The target, a 4'-phosphopantetheinyl transferase superfamily protein from Streptomyces, poses a problem of mixed chemistry. Its exposed strand edges offer backbone hydrogen bonds, while hydrophobic and charged side chains lie close together around them, and a binder must accommodate all three. The structures and binding outcomes described here come from computation, not measurement.

Target sequence: MLHPATSARISIAHTQGLGMLALSPFRVGIDVERVRALDVAEVEAPVLTAAERLAVRALPEGPSRTAAFLRCWTRKEAVCKALGIGITTDLTALESHGWTPGPAHTTTTALDSVRTWRMADVPVPEGWTASLALPAGADRPPSVRRLG

Starting minibinder, 67 residues: SAEKIIRQVSDAVDEELEKLGKENLIIVMFMRLRTEEDLELHKKAARDADKKMEKALGGPENGFVSS

Backbone model:
Amino acid sequence: MLHPATSARISIAHTQGLGMLALSPFRVGIDVERVRALDVAEVEAPVLTAAERLAVRALPEGPSRTAAFLRCWTRKEAVCKALGIGITTDLTALESHGWTPGPAHTTTTALDSVRTWRMADVPVPEGWTASLALPAGADRPPSVRRLG
Amino acid sequence: SAEKIIRQVSDAVDEELEKLGKENLIIVMFMRLRTEEDLELHKKAARDADKKMEKALGGPENGFVSS
């Protein structure tokens, strides 16, 4: 059971063409990447778990496989940001469930503390992939707002 | 222009911080960045927002309370 503090938290992400801010009464992490052609096999080893690698490779090579990889990547980065500096460094042990869109949960263990996170896809313009991470008890959907 | 990006981010953060204190909402904001200068301005505006939140809403970190 999770109760928010009275102060807000911020998470910041940016990539080519897009900048993002997340504000939350709970721990929060946000990440974004620009969608572009990518050889997933060349980059997956330090990022994907064994289960993720199998699921991502089962998708057709090209945009589908790239989108799944980037969803995994941005979810993991968002969780790490929500955890804080230096807490999780082994992405290959962090299950993102990013081969499929839609909300998912994952569990991290750091310093004998087990935490469960909710990961959500953030609606952003075509050409980018963005993910948000929050404590599992923070189950209210985010309000998404374009500036400019 | 530099003034527009910084103002847009600052105004939006101020607006949403007031709501956050009252409604316990989770807010995500995004902005299209067209140049490298825009990116650097967004980074600056985001750092200013982080400092503002730290100053106005609590110390360097306020945790969540579990029950």
């Amino acid at each position: 059971m999770l109760h928010p503090a009275t102060s807000a938290r911020i998470s910041i992400a940016h990539t080519q063409g897009l900048g993002m801010l997340a504000l939350s009464p709970f721990r929060v992490g946000i990440d974004v990447e620009r969608v572009r052609a990518l050889d997933v096999a060349e980059v997956e080893a330090p990022v994907l778990t064994a289960a993720e690698r199998l699921a991502v490779r089962a998708l057709p090579e090209g945009p589908s496989r790239t989108a799944a990889f980037l969803r995994c990547w941005t979810r993991k980065e968002a969780v790490c940001k929500a955890l804080g500096i230096g807490i999780t460094t082994d992405l290959t042990a962090l299950e993102s469930h990013g081969w499929t869109p839609g909300p998912a949960h994952t569990t991290t263990t750091a310093l004998d503390s087990v935490r469960t996170w909710r990961m959500a896809d953030v609606p952003v313009p075509e050409g980018w992939t963005a993910s948000l991470a929050l404590p599992a008890g923070a189950d209210r959907p985010p309000s998404v707002r374009r500036l400019g | 222009s530099a003034e527009k990006i910084i103002r847009q981010v600052s105004d939006a953060v101020d607006e949403e911080l007031e709501k956050l204190g009252k409604e316990n909402l989770i807010i995500v904001m995004f902005m299209r960045l067209r140049t490298e200068e825009d990116l650097e301005l967004h980074k600056k505006a985001a750092r200013d927002a982080d400092k503002k939140m730290e100053k106005a809403l609590g110390g360097p970190e306020n945790g969540f309370v579990s029950s």

Each mutant is made from the best design so far and compared with it. Residues belong to the binder unless labelled as the target's.

## G63→V in the starting design

Q: G63, in strand 2, only grazes target A5. Tell me whether G63→V affects predicted binding.

A: It doesn't appear to, and the starting design stays. Valine brushes target A8 and I10, and N62 and F64 gain backbone hydrogen bonds to that strand, while D50 and M53 lose some packing against it.

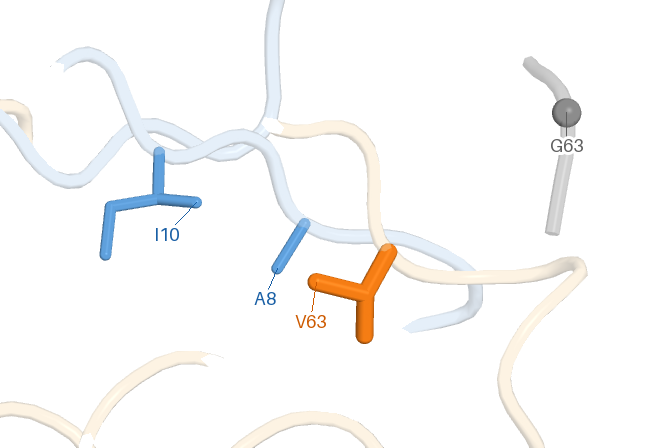
G63→V near target A8 and I10, with the old binder laid onto the new pose, the old residue gray, the new orange and the target blue. The close-ups each come from a single predicted structure, whose polar contacts are dashed; some don't hold up in repeat predictions, and the text doesn't count them.

## M53→Y

Q: M53, in helix 2, lies against target A8, R9, I10 and L23. Is it true, as my colleague thinks, that M53→Y weakens predicted binding?

A: No, it is predicted to bind more strongly, and is carried forward. Tyrosine has no lasting target contact, but H42 gains packing and a hydrogen bond with target H14, so the benefit may be indirect.

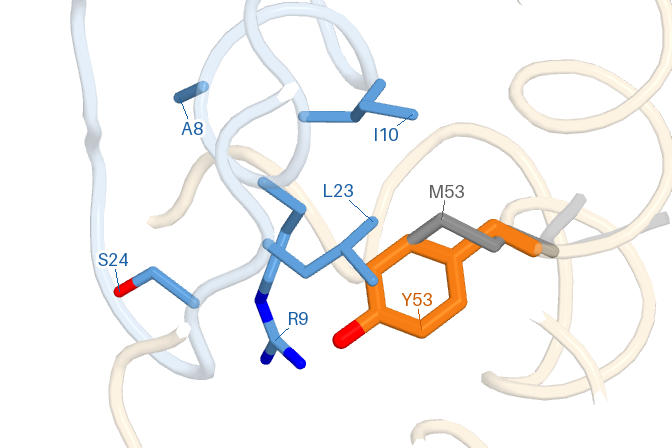
M53→Y with target A8, R9, I10, L23 and S24.

## K51→W

Q: K51, in helix 2, makes no consistent target contact. True or false: K51→W would outperform the best design so far in modelled binding.

A: False, it is predicted to underperform, so lysine stays. Tryptophan also finds no partner, and H42 loses its contacts with target H14, though the link is unclear.

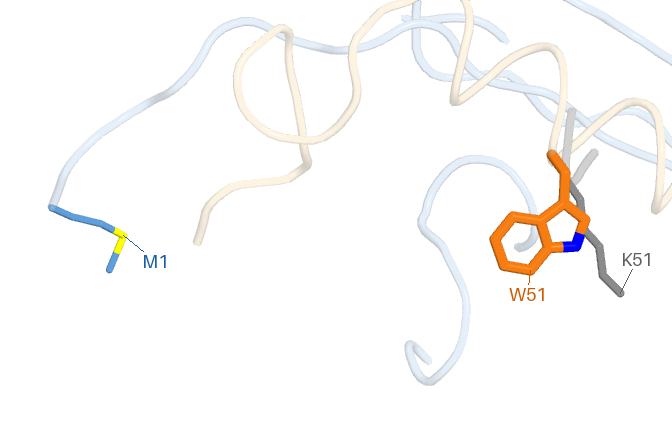
K51→W with target M1.

## P60→N

Q: Loop residue P60 has no steady partner on the target. I'd welcome your opinion on whether P60→N pushes computed affinity up or down.

A: Down, and it is set aside. Asparagine makes no lasting contact either. Helix 1 gains contacts while L20, M29 and H42 lose some. Proline's rigidity may help position the loop.

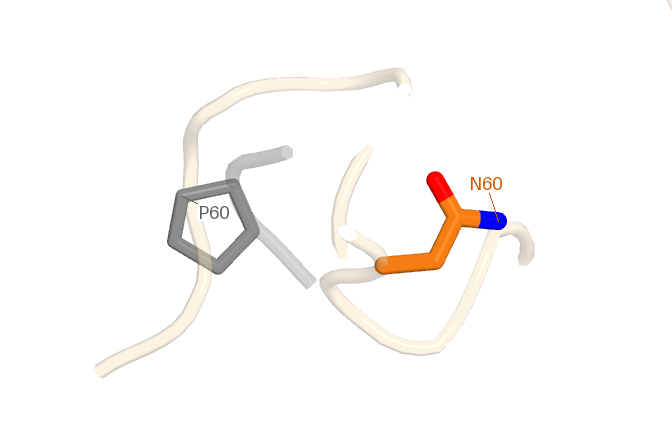
P60→N, with the old binder laid onto the new pose and no target residue close enough to draw.

## P60→Q

Q: What happens to predicted binding if we go with P60→Q at the same noncontacting position?

A: It gets weaker, so proline stays. Glutamine also fails to engage the target, and M29 again loses target L23. Both results fit a structural role for proline.

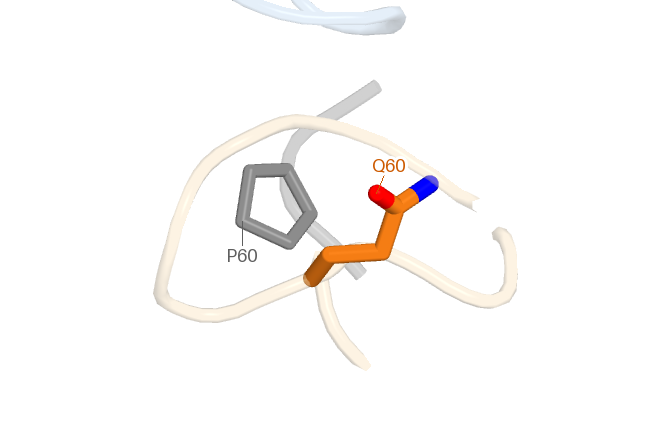
P60→Q, with the old binder overlaid on the new pose and no target residue within drawing range.

## G63→V alongside Y53

Q: With Y53 present, G63 lightly touches target T6 and R9. Is G63→V something I'd regret ordering, going by predicted binding?

A: Probably; modelled binding gets worse, and glycine stays. Valine just reaches target A8, and M29 and L33 regain some packing. These contacts do not explain the decline.

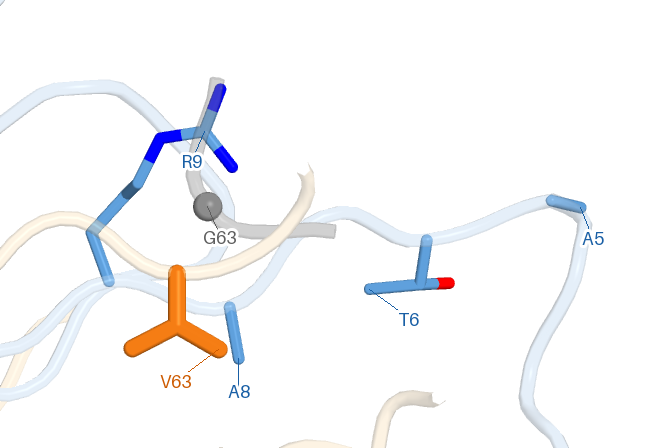
G63→V with target A5, T6, A8 and R9.

## E16→F

Q: E16, in helix 1, rests on target L23 and forms a salt bridge with target R145. Tell me whether E16→F affects predicted binding.

A: It seems to: computed binding improves greatly, and F16 is carried forward with Y53. The ring settles against target A8, L23, S24 and P25, while K4 and I5 reach the target's C-terminus. Covering this largely nonpolar patch probably outweighs losing the salt bridge and some contacts elsewhere.

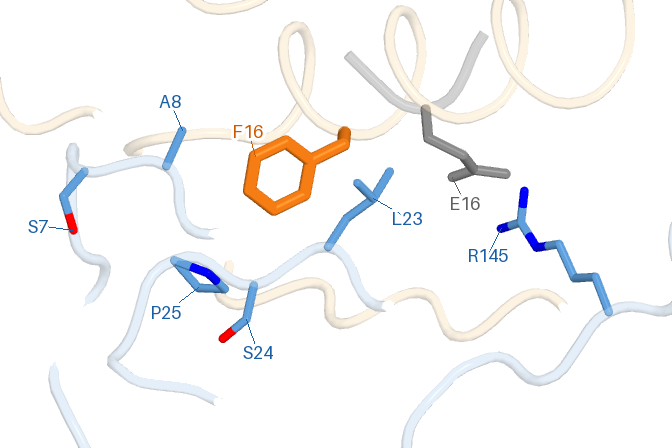
E16→F with target A8, L23, S24, P25 and R145.

## M31→R

Q: M31, in strand 1, pairs its backbone with target G19 and touches target L147. Is my colleague right that M31→R is expected to bind more poorly?

A: Yes, far more poorly by prediction, and methionine stays. No reliable bound arrangement emerges. A charge probably fits badly beside the target's leucine.

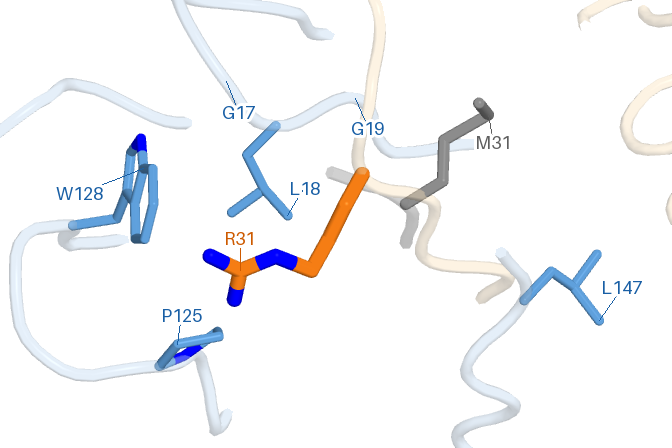
M31→R with target L18, G19, P125, W128 and L147.

## V28→E

Q: V28, in strand 1, contacts target L132 and makes backbone hydrogen bonds with target S143 and R145. True or false: V28→E would improve predicted binding.

A: False, it is expected to underperform badly, so valine stays. Glutamate touches target V122 instead of L132, and the bond to target S143 disappears. The likely cost is burying a carboxylate among hydrophobic side chains.

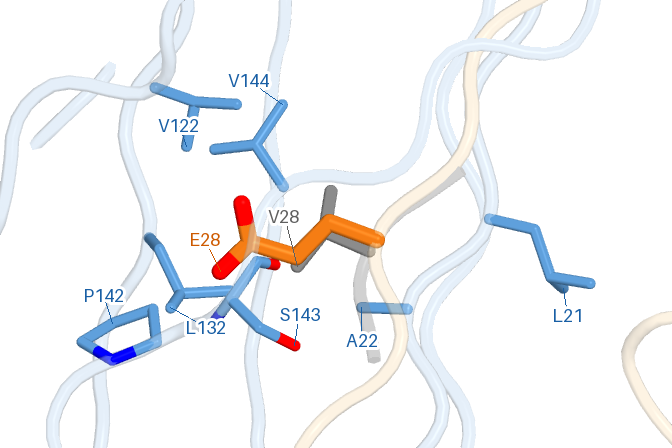
V28→E with target V122, L132, S143 and V144.

## D50→I

Q: D50, in helix 2, leans on target I10. In your opinion, does D50→I push computed affinity up or down?

A: Neither direction, it seems, and aspartate stays. Isoleucine meets the same residue, with contacts gained and lost elsewhere. Extra hydrophobicity here apparently adds little.

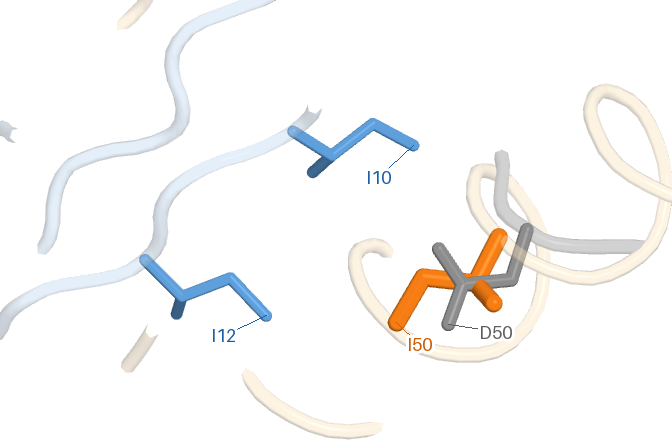
D50→I with target I10 and I12.

## E15→W/R32→T

Q: E15, in helix 1, forms a salt bridge with target R145. R32, in strand 1, touches target W128 near the like charge of target R146. What happens to predicted binding with E15→W/R32→T?

A: Nothing really; it's roughly unchanged, and neither substitution is kept. Tryptophan lies against target S143 and R145, while threonine skims target G17, L18 and R146. Reduced repulsion could offset the lost salt bridge, but the effects cannot be separated.

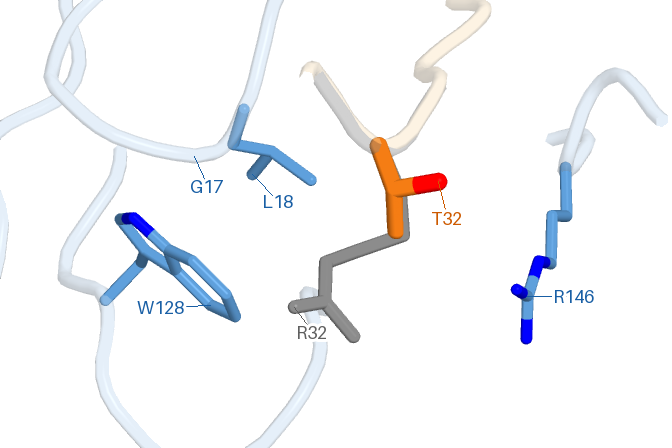
R32→T with target G17, L18, W128 and R146.

## G63→V alongside F16 and Y53

Q: G63 now has no persistent target contact. Would I regret ordering G63→V in this setting?

A: Not really; predicted binding is about the same, and glycine stays. Valine only grazes target A8. S66 gains a backbone bond to target I12 and contact with target K81, without evident benefit.

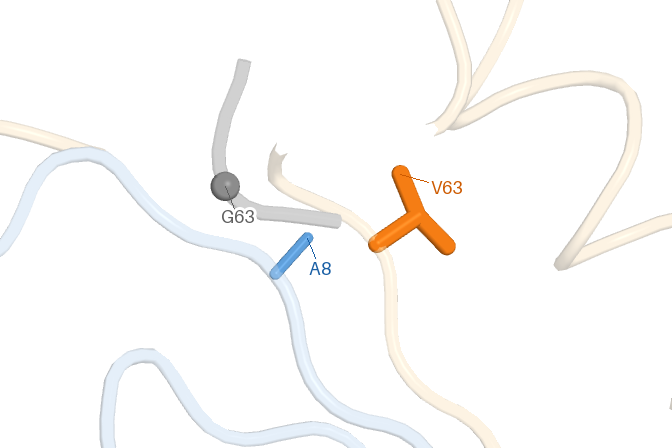
G63→V near target A8, with the old binder laid onto the new pose.

## G63→W/F64→W

Q: In strand 2, G63 lacks a steady partner and F64 brushes target A8. Tell me whether G63→W/F64→W affects modelled binding.

A: It doesn't appear to, and the pair is dropped. W63 meets target T6, and W64 meets target P4 and A5. This stretch near the target's N-terminus may be too flexible to reward added bulk.

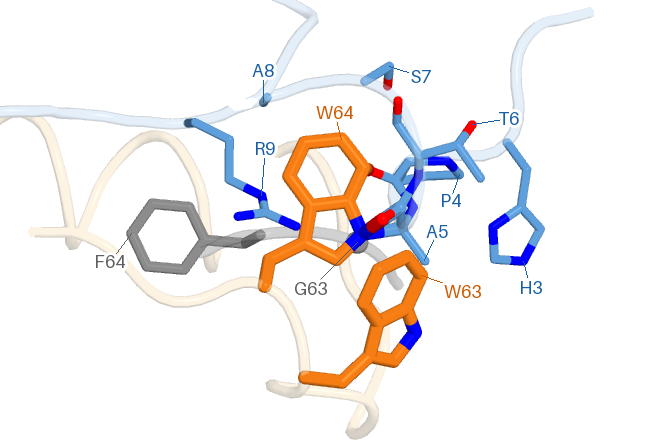
G63→W/F64→W with target H3 through R9.

## L25→Y

Q: Loop residue L25 makes glancing contact with target L23, S24, P25, R140 and S143. Is it true, as my colleague thinks, that L25→Y weakens predicted binding?

A: No, computed binding is comparable, and leucine stays. Tyrosine rests against target R140 and S143 and hydrogen-bonds to target R145. These contacts may do little more than replace those with water.

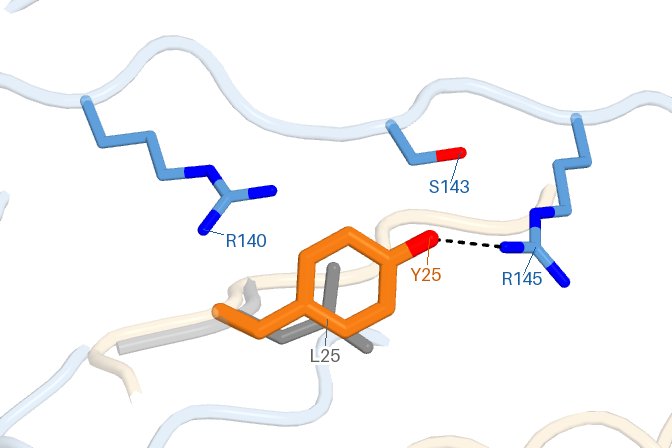
L25→Y with target R140, S143 and R145.

## L33→E

Q: L33, in the loop after strand 1, covers target H14, G17, L18 and G19, with a backbone bond to target G17. True or false: L33→E would outperform the best design so far in modelled binding.

A: False, it is predicted to fall far short, so leucine stays. The binder can no longer be placed with confidence. Glutamate probably cannot replace leucine's nonpolar packing and is costly to strip of water.

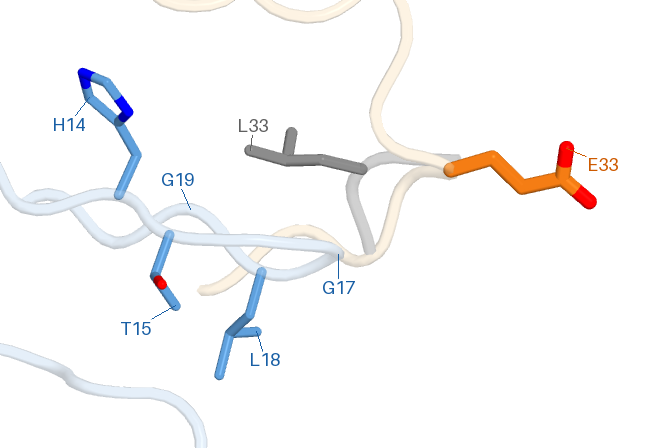
L33→E with target H14, T15, G17, L18 and G19.

## F64→I

Q: F64, in strand 2, only skims target A8. I'd welcome your view on whether F64→I moves predicted affinity up or down.

A: Neither way, it seems, and it is not kept. Isoleucine makes the same faint contact, suggesting that the ring contributes little in this design.

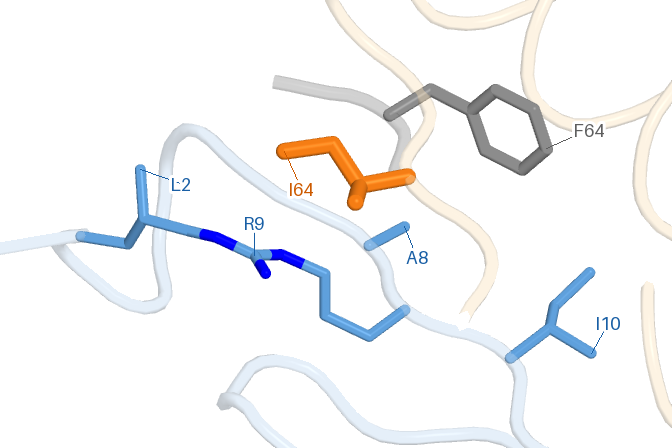
F64→I with target L2, A8, R9 and I10.

## F64→Y

Q: What happens to computed binding if we go with F64→Y at this lightly engaged position?

A: It's roughly unchanged, and phenylalanine stays. Tyrosine holds no steady target contact, so its hydroxyl apparently finds nothing useful to do.

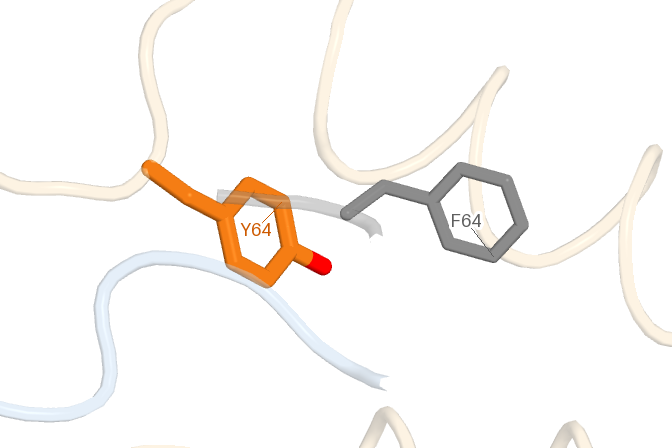
F64→Y, with the old binder laid onto the new pose and no target residue near enough to draw.

## Y53→M/G63→V

Q: In the best design so far, Y53 of helix 2 lies against target A8, R9 and I10, while G63 has no steady partner. Is Y53→M/G63→V something I'd regret ordering?

A: No, it improves predicted binding, and both substitutions are kept. M53 and V63 each pack against target I10, and N62 and F64 gain backbone bonds to target A8. G63→V alone ties in this background, so perhaps flexible methionine lets strand 2 settle where tyrosine hinders it. Y53→M is not tested alone here, leaving valine's share uncertain.

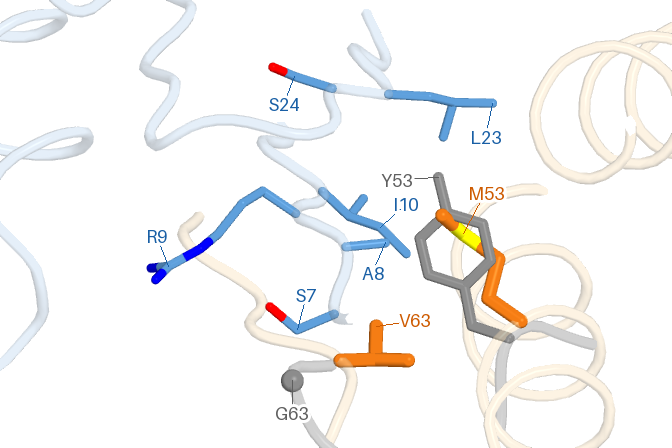
Y53→M/G63→V with target S7, A8, R9, I10, L23 and S24.

## What this target wants

The best design overall differs from the start by E16→F/G63→V and is predicted to bind far better, in a confidently modelled complex.

Final sequence: SAEKIIRQVSDAVDEFLEKLGKENLIIVMFMRLRTEEDLELHKKAARDADKKMEKALGGPENVFVSS

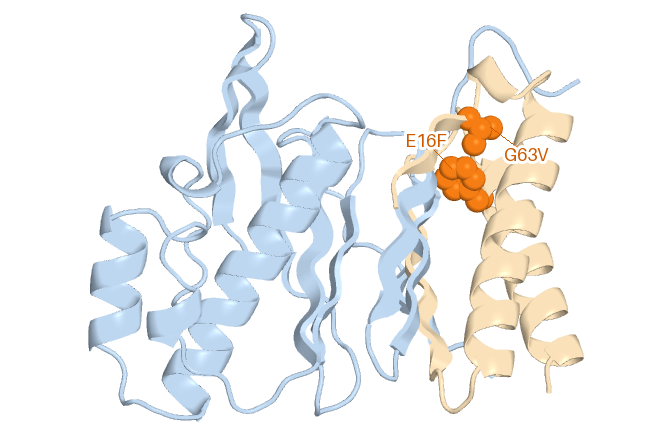
The final complex, with the target pale blue, the binder pale orange and the side chains from E16→F/G63→V as orange spheres.

The predictions favor a binder that pairs with the target's strands. Binder I26 through L33 make backbone bonds to target G17 through L23 on one side and target S143 through L147 on the other. Nonpolar side chains suit V28, M31 and L33, and the charged replacement tried at each sharply weakens modelled binding.

Around that core, the predictions favor phenylalanine at 16 over target A8, L23, S24 and P25, and, with F16 present, methionine at 53 and valine at 63 together against target I10. They also favor keeping K51 and P60, although neither steadily touches the target. The larger or more hydrophobic residues tried at 25, 50 and 64 bring no computed gain, so new contacts alone are a poor guide. Above all, the predictions argue against putting charge into the nonpolar packing along strand 1 and the loop that follows it.